Minibinder design against a Variovorax DUF5329 domain-containing protein

A methionine in a loop, flanked by a glutamate and a threonine, marked the binding site on this target, a DUF5329 domain-containing protein from Variovorax. The starting binder was a 64-residue miniprotein. All structures and binding effects described here were computed, and none is an experimental result.

Target sequence: MASFRFLRAALLTLLLGASAVLAQATPSDAEDKLIDTLIQRVSKMSAMVFLRNGNEYNAADAAKHMQAKYDYFKKELATAEDFIERCASRSEMTGQAYKVKLNNGAVRDANEFLNSELRALRQQGKKSSG

Starting binder: SEEEEKEEEEQRILQELDDVLNQLIIRPEIGGSFEELKKEFKELAKNPEAFEKFKEEHPEYFKQ

Here is the predicted structure of the unmutated complex.
């Protein structure tokens, strides 16, 4: 009599377990390379200053933080656009946009700047692959 | 106004705690859920005296 209850519980557990595996995202090799290239491009922009939470960060430090956040959130991301939005766009605590000060002194949203750089990288890839 | 000053102080504390949160993300061996930590930090920001005690207890999070 007790074994009938255990059979029903085991069947339900198997069905629920199988469904949970399908929810994970991870960037393709192509998207991972784009993200890596974008971070490396940032690391070399030595004339730019990154503005976050009332503090200034040089390009090398900004790139290190972008890399660390990418490593942490990677399994939740599918695209380089996802990376920019999740990891480099705004404060988690205040919702305020991160900014970048360009070498000509102009201040822009970090999100807008990085998406512009990503668009350029994607266009270069389209010409290369045809 | 006093409401504006309180909101500005809370915003300054939230900015500092965002920097702490970013450091904790880098250190994945530190326990706790990211969402739970955000929630705790938002409550902490509403109490400047508690925040100052937190800074005194965790100076390692506030070094540059």
């Amino acid at each position: 009599m007790a074994s009938f209850r255990f059979l029903r519980a085991a069947l339900l557990t198997l069905l629920l377990g199988a469904s949970a595996v399908l929810a994970q995202a991870t960037p393709s090799d192509a998207e991972d390379k784009l993200i890596d290239t974008l971070i490396q491009r940032v690391s070399k922009m030595s004339a730019m200053v990154f503005l976050r939470n009332g503090n200034e960060y040089n390009a090398a430090d900004a790139a290190k933080h972008m890399q660390a956040k990418y490593d942490y959130f990677k399994k939740e991301l599918a695209t380089a656009e996802d990376f920019i939005e999740r990891c480099a766009s705004r404060s988690e605590m205040t919702g305020q946009a991160y900014k970048v000060k360009l070498n000509n002194g102009a201040v822009r949203d970090a999100n807008e700047f990085l998406n512009s750089e990503l668009r350029a990288l994607r266009q270069q890839g389209k010409k290369s692959s045809g | 106004s006093e409401e504006e000053e309180k909101e500005e102080e809370e915003q300054r504390i939230l900015q500092e705690l965002d920097d702490v949160l970013n450091q904790l993300i880098i250190r994945p061996e530190i326990g706790g859920s990211f969402e739970e930590l955000k929630k705790e930090f938002k409550e902490l920001a509403k109490n400047p005296e508690a925040f100052e005690k937190f800074k005194e207890e965790h100076p390692e999070y506030f070094k540059q």

In the starting model, the target's Met93 was surrounded by Leu14, Asp18 and Leu21 from the binder's first helix and Lys38, Phe41 and Lys42 from its second. Asp18 also hydrogen-bonded to the target's Asn53, Ser91 and Tyr98 and to the backbone of the methionine's loop. Binder residues Ile25, Ile26 and Phe34 lay along a target helix bearing Ala68, Lys69, Tyr72 and Phe73. Each candidate carried one substitution in the binder and was compared with the current lead, the best design up to that point.

After N22S, the binder was predicted to hold the target more loosely than the starting design did. Asn22, in the first helix, had hydrogen-bonded to the target's Lys69, whereas serine only grazed His65. The binder's Asp18 also lost its packing against Asn53 and Ser91 and its bond to the Glu92 backbone. Serine was probably too short to engage the target here.

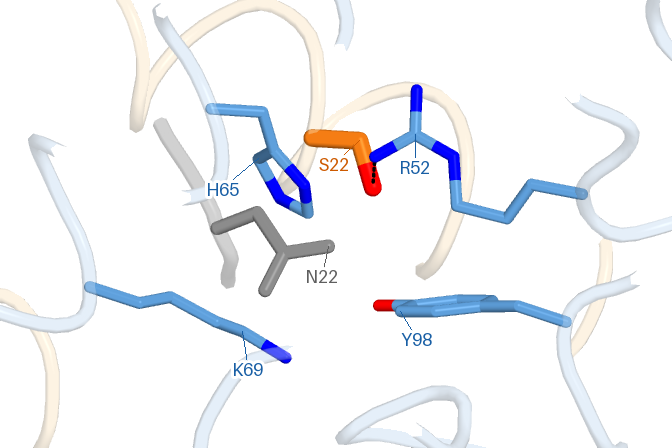
N22S near the target's Arg52, His65, Lys69 and Tyr98, with the old side chain in gray, the new one in orange and target residues in blue. In every panel, a dashed line is a polar contact in that particular model; the text follows the consensus of the predictions, so the two can differ.

The prediction for L21K placed it far below the current lead. Leu21, in the first helix, had packed against the target's Glu92 and Met93, and with lysine the model found no reliable binding arrangement. A neighboring glutamate might seem to invite a positive charge, but burying one beside the methionine was probably too costly.

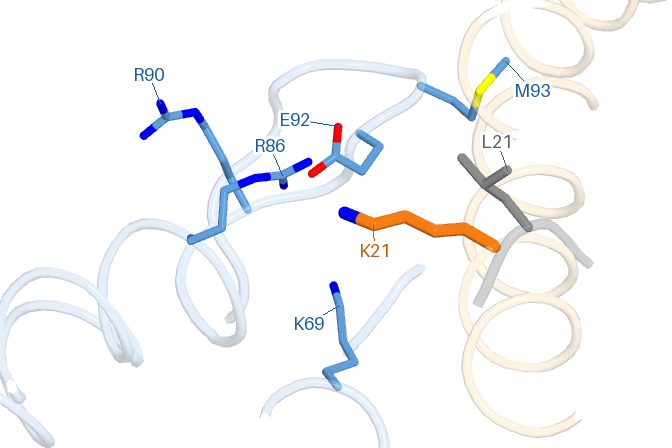
L21K laid onto the earlier design's pose, with target residues including Lys69, Glu92 and Met93.

L14F amounted to a large setback in predicted binding. Leu14, earlier in the same helix, had rested against the target's Met93, and the phenylalanine candidate could not be placed on the target with confidence. Both side chains are hydrophobic, so the likely problem was shape, with a rigid ring too bulky for the space leucine had filled.

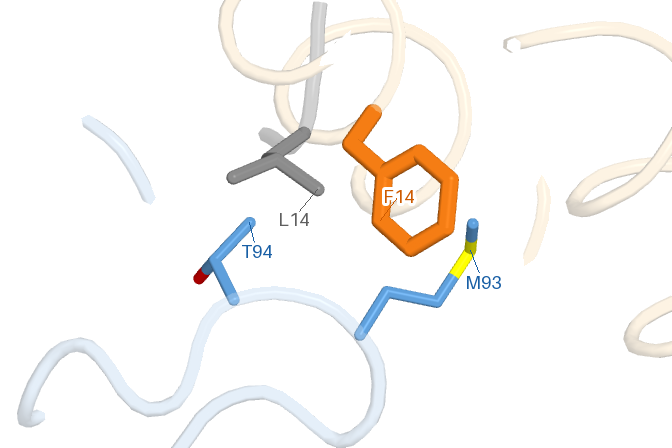
L14F beside the target's Met93 and Thr94.

The Q11L candidate's affinity was estimated to be higher than that of the current lead. Gln11, in the first helix, had only brushed the target's Thr94 and Gln96. Leucine packed against Thr94, and elsewhere the backbone of the binder's Phe34 gained a hydrogen bond to Tyr72. Threonine's methyl group suits a nonpolar partner, so leucine plausibly extended the hydrophobic patch around Met93. Q11L was carried forward.

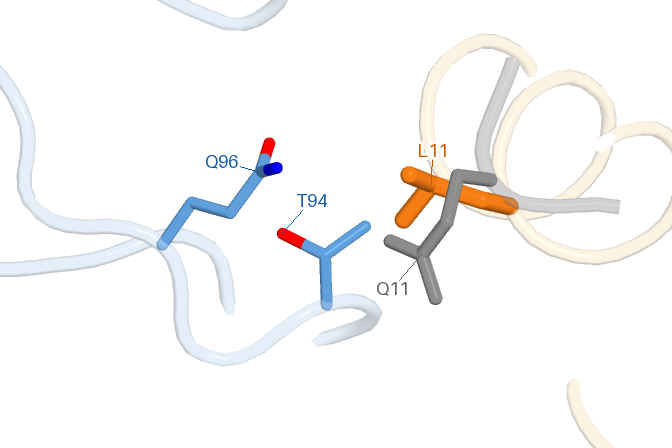
Q11L beside the target's Thr94 and Gln96.

Predicted binding after N22D was essentially unchanged. In the current lead, Asn22 packed against the target's His65 and hydrogen-bonded to Lys69. Aspartate kept the packing, hydrogen-bonded to His65 instead and formed a salt bridge with Arg52. The binder shifted, and its Asp19 also paired with Arg52, while the bonds from Asp18 to Tyr98 and from Asp19 to Asn55 were lost. One set of polar contacts seemed to have been traded for another of similar value, and Q11L remained the current lead.

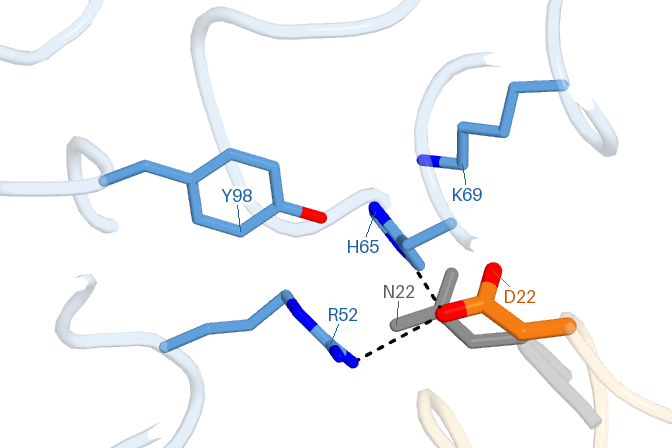
N22D among the target's Arg52, His65, Lys69 and Tyr98.

With N22L, modelled binding improved. Leucine gave up the hydrogen bond to the target's Lys69 and packed against His65 and Ala68. The binder shifted, and its Asp19 gained a salt bridge with Arg52 while losing its packing on Asn53 and its bond to Asn55. Asp18 again lost its bond to Tyr98. Because aspartate had caused similar rearrangements without a gain, leucine's nonpolar contact with the target helix was the likelier source of the benefit. Q11L+N22L became the current lead.

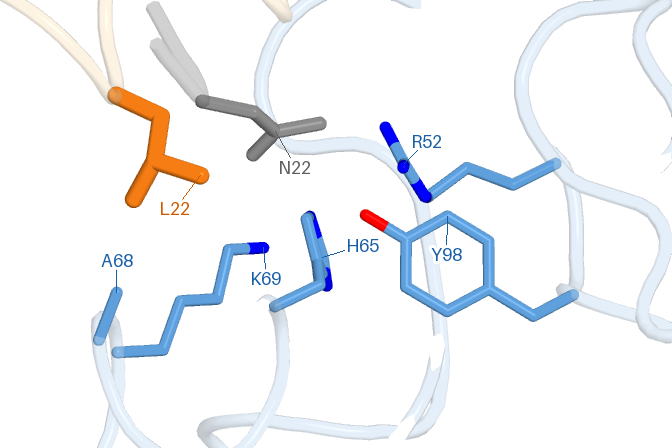
N22L with the target's Arg52, His65, Ala68, Lys69 and Tyr98.

After I26E, the binder's computed grip on the target was looser than the current lead's. Ile26, late in the first helix, had made only glancing contact with the target's Ala68, and glutamate packed against it. The binder moved, however. Its Asp18 gained a salt bridge with Arg52, but Asp18 and Asp19 both lost contacts with Asn53, and Lys42 came away from Met93. The decline may have reflected that movement more than the glutamate's own contact.

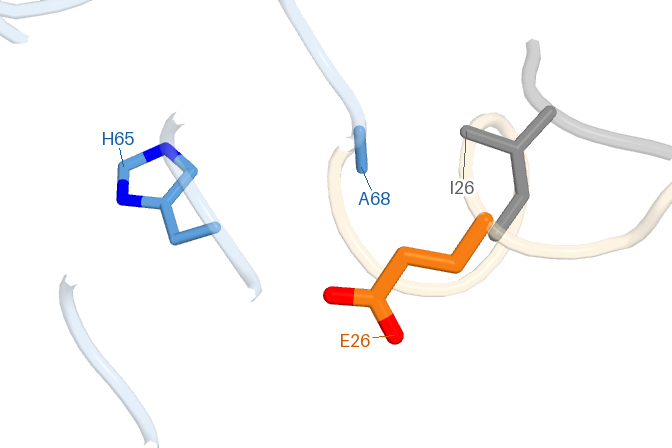
I26E beside the target's His65 and Ala68.

P28G ranked above the current lead in predicted binding. Neither proline nor glycine at this position, in the loop between the binder's helices, had a lasting contact with the target. The pose changed, with the binder's Ile25 settling against Ala68 and Lys69, and Asp18 regaining its bond to Tyr98 while losing one to the Met93 backbone. Glycine allows backbone angles that proline forbids, which may have let the first helix seat better. Q11L+N22L+P28G became the current lead.

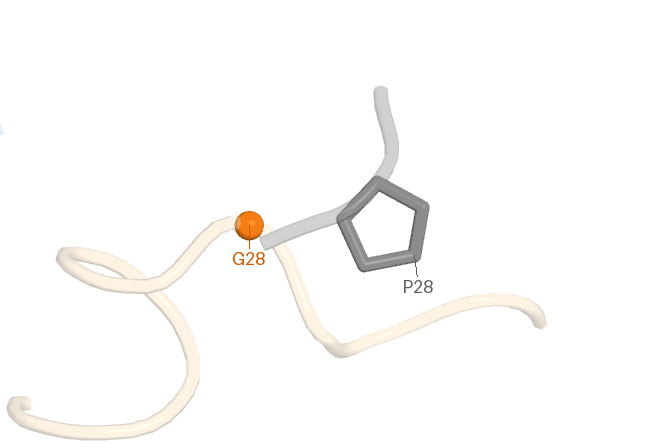
P28G, with no target residue close enough to be drawn.

D18E came out as a setback in the predictions. Asp18, in the first helix, had hydrogen-bonded to the target's Asn53, Tyr98 and Glu92 backbone. Glutamate kept these bonds, added one to Ser91, and packed against Arg52 in place of Asn53. Nearby, the binder's Gln15 gained a bond to the Asn53 backbone and Asp19 lost its bond to that residue. The contacts did not clearly explain the decline, though the longer side chain may have fitted this polar pocket with more strain.

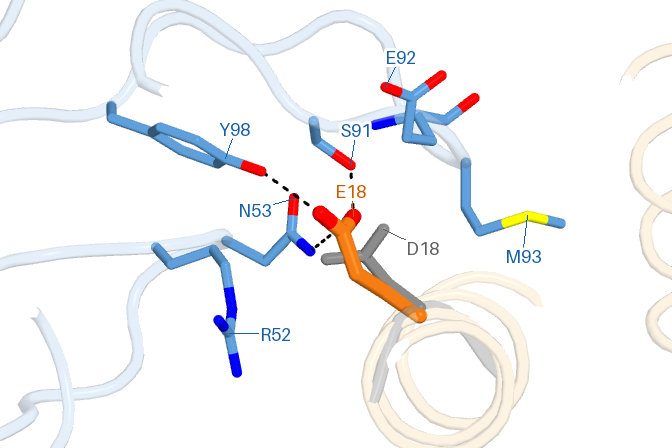
D18E, with the old binder laid onto the new pose, among the target's Arg52, Asn53, Ser91, Glu92, Met93 and Tyr98.

The I30F candidate's estimated affinity was lower than the current lead's. Ile30, in the binder's loop, had packed against the target's Tyr72, and phenylalanine did too. The binder's Ile26 gained contact with Ala68 and Asp18 bonded to the Met93 backbone, but Ile25 lost its packing against Ala68 and Lys69. The larger ring may have pried Ile25 off the target helix, undoing contacts that had come with P28G.

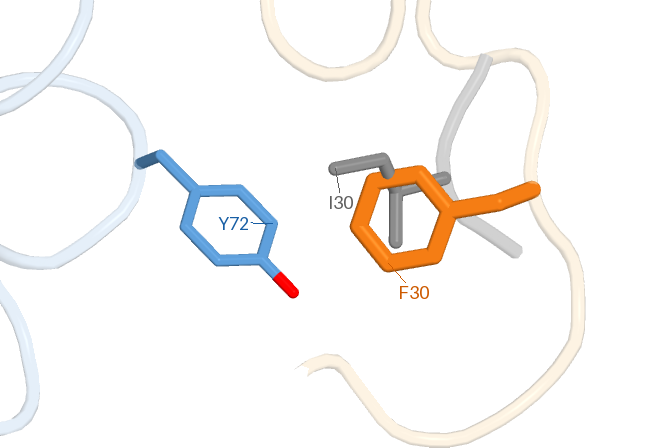
I30F beside the target's Tyr72.

After Q15K, computed binding stayed about the same, and the substitution was not kept. Lysine lay against the target's Asn53, as Gln15 of the first helix had. The binder's Asp18 gained a bond to the Met93 backbone but lost its bond to Tyr98 and its packing against Asn53 and Ser91. Position 15 seemed exposed enough to accept a charge without profiting from it.

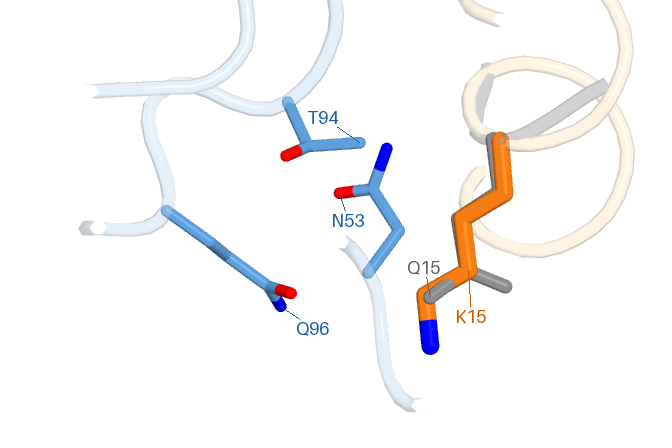
Q15K, with the old binder laid onto the new pose, near the target's Asn53, Thr94 and Gln96.

With I26E, now made in the design containing Gly28, predicted binding held steady. Isoleucine had skimmed the target's His65 and Ala68, and glutamate touched these and Lys64 just as lightly. The binder's Asp18 exchanged contacts with Asn53, Ser91 and Tyr98 for a salt bridge with Arg52 and a bond to the Met93 backbone. The earlier penalty did not recur, which suggested that its cause depended on the surrounding design. The current lead kept Ile26.

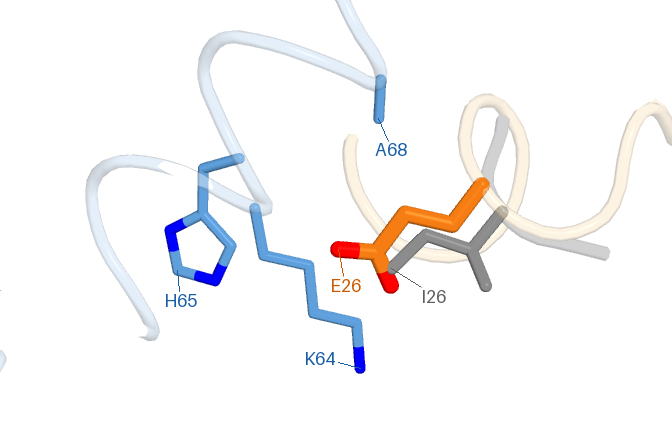
I26E, with the old binder laid onto the new pose, near the target's Lys64, His65 and Ala68.

After E35Q, the binder was expected to hold the target about as tightly as the current lead, which stayed in place. Glu35, in the second helix, had formed a salt bridge with the target's Arg86, while glutamine hardly reached the arginine. Exposed salt bridges compete with water and often contribute little, as seemed to be the case here.

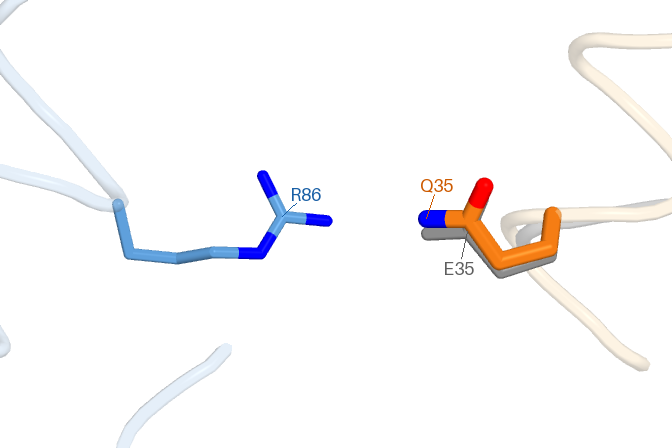
E35Q, with the old binder laid onto the new pose, beside the target's Arg86.

The model placed I26L level with the current lead. Leucine packed against the target's Ala68, where isoleucine had only skimmed Ala68 and His65. The closer contact brought no clear advantage, consistent with a position at the rim of the interface, and was not carried forward.

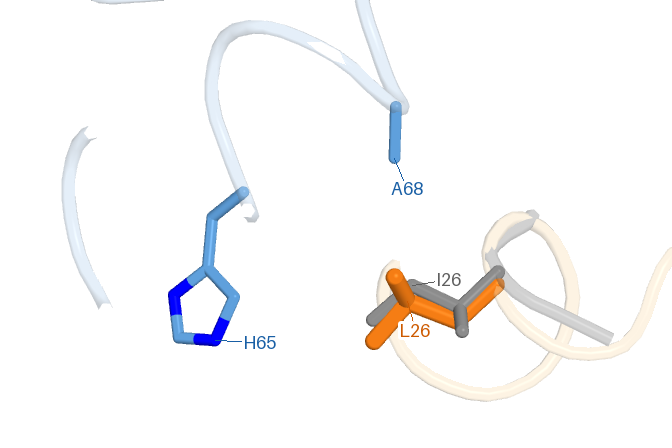
I26L beside the target's His65 and Ala68.

D19F was a neutral change in predicted binding and was also left out. Asp19, in the first helix, had hydrogen-bonded to the target's Asn53, whereas phenylalanine just brushed Tyr57. The binder's Asp18 gained a bond to the Met93 backbone but lost contacts with Asn53 and Tyr98, and Leu21 came off Glu92. The aspartate's bond appeared dispensable, and the ring found little to pack against.

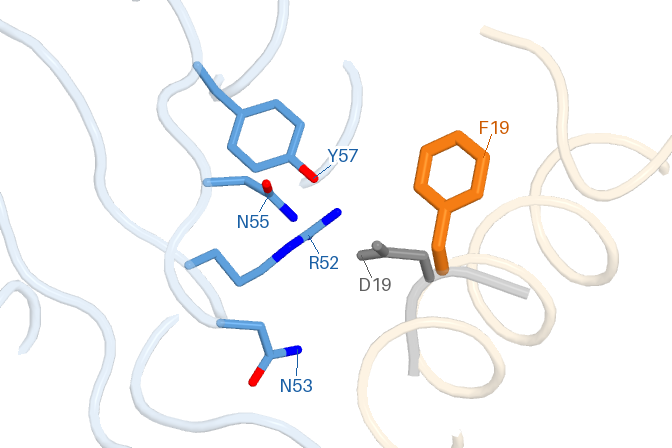
D19F near the target's Arg52, Asn53, Asn55 and Tyr57.

The L17P candidate's affinity was estimated to be far lower than the current lead's. Leu17 had only lightly touched the target's Met93, yet proline left the model without a credible bound arrangement. Proline cannot donate a backbone hydrogen bond, so it probably distorted the first helix between Leu14 and Asp18, in the stretch facing the methionine.

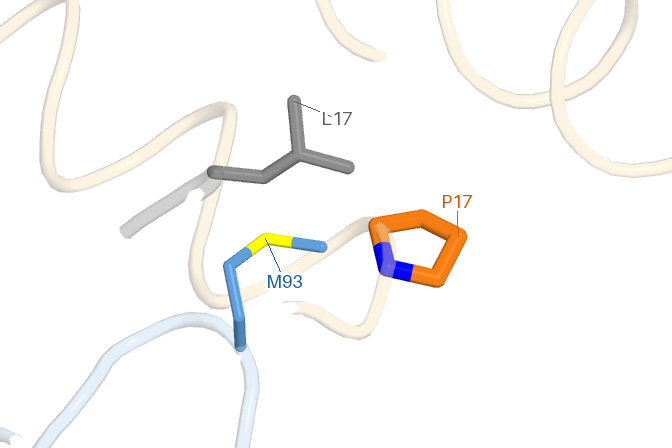
L17P laid onto the earlier design's pose, beside the target's Met93.

Modelled binding after Q15T was little changed, so Gln15 stayed. Threonine packed against the target's Asn53 as glutamine had. The binder's Asp18 again traded contacts with Asn53, Ser91 and Tyr98 for ones with Arg52 and the Met93 backbone. Together with Q15K, this suggested that neither length nor charge mattered much at position 15.

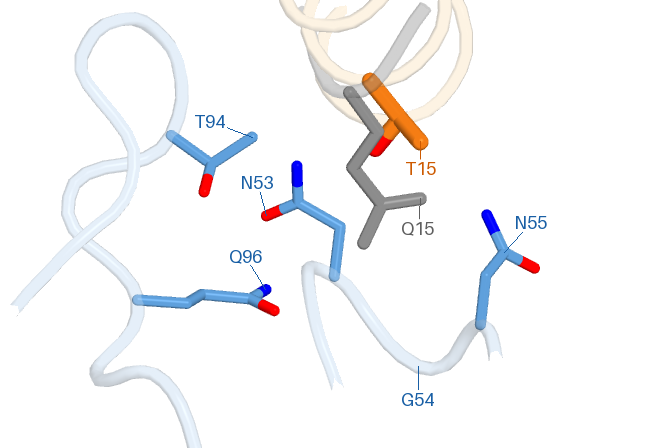
Q15T near the target's Asn53, Gly54, Asn55, Thr94 and Gln96.

With L21K, this time made in Q11L+N22L+P28G, predicted binding worsened sharply. Leucine had packed against the target's Glu92 and Met93, while lysine kept only Met93 and formed no salt bridge with the glutamate. The binder's Gln15 gained a bond to the Asn53 backbone, but Leu14 lost Met93 and Asp18 lost its packing against Asn53 and Ser91. As before, a charge seemed to disrupt the nonpolar cluster around the methionine.

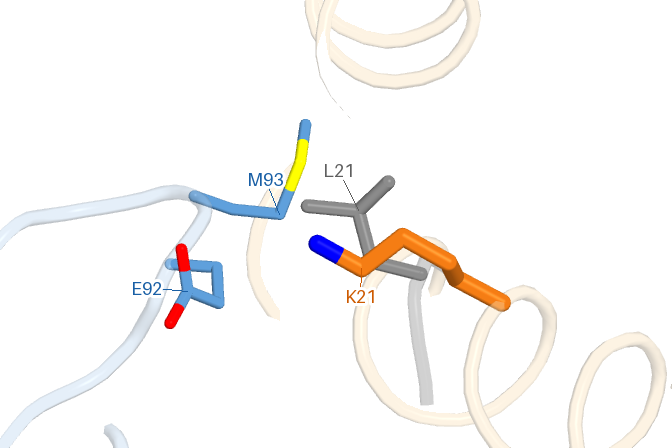
L21K beside the target's Glu92 and Met93.

The best design overall was Q11L+N22L+P28G. It was predicted to bind far better than the starting design, and its interface was modelled with confidence.

Final binder: SEEEEKEEEELRILQELDDVLLQLIIRGEIGGSFEELKKEFKELAKNPEAFEKFKEEHPEYFKQ

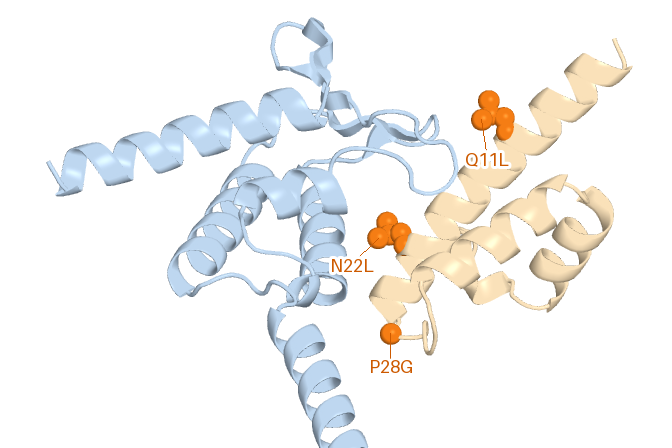
The whole final complex, with the target in pale blue, the binder in pale orange and the side chains that differ from the start as orange spheres.

Taken together, the predictions favored a snug, largely nonpolar enclosure for the target's Met93, with leucine at binder positions 14 and 21 and an unbroken helix through position 17. Phe41, Lys42 and Lys38 of the binder completed the enclosure, with Lys38 also pairing with Glu92, although these residues were never varied. At position 18, aspartate was preferred over glutamate for the polar pocket formed by the target's Asn53, Ser91, Tyr98 and loop backbone.

On either side of that core, the models favored aliphatic side chains: Leu11 against the target's Thr94, Leu22 against His65 and Lys69, and Ile30 against Tyr72. The binder's Ile25 and Phe34, also never varied, covered more of the same target helix, and glycine at position 28 appeared to help Ile25 seat there. Positions 15, 19 and 35 tolerated the substitutions tried, as did position 26 once Gly28 was present, and added salt bridges to the target's Arg52 were no reliable sign of improvement. The predictions weighed most heavily against lysine at 21, phenylalanine at 14 and proline at 17, and also disfavored serine at 22 and phenylalanine at 30.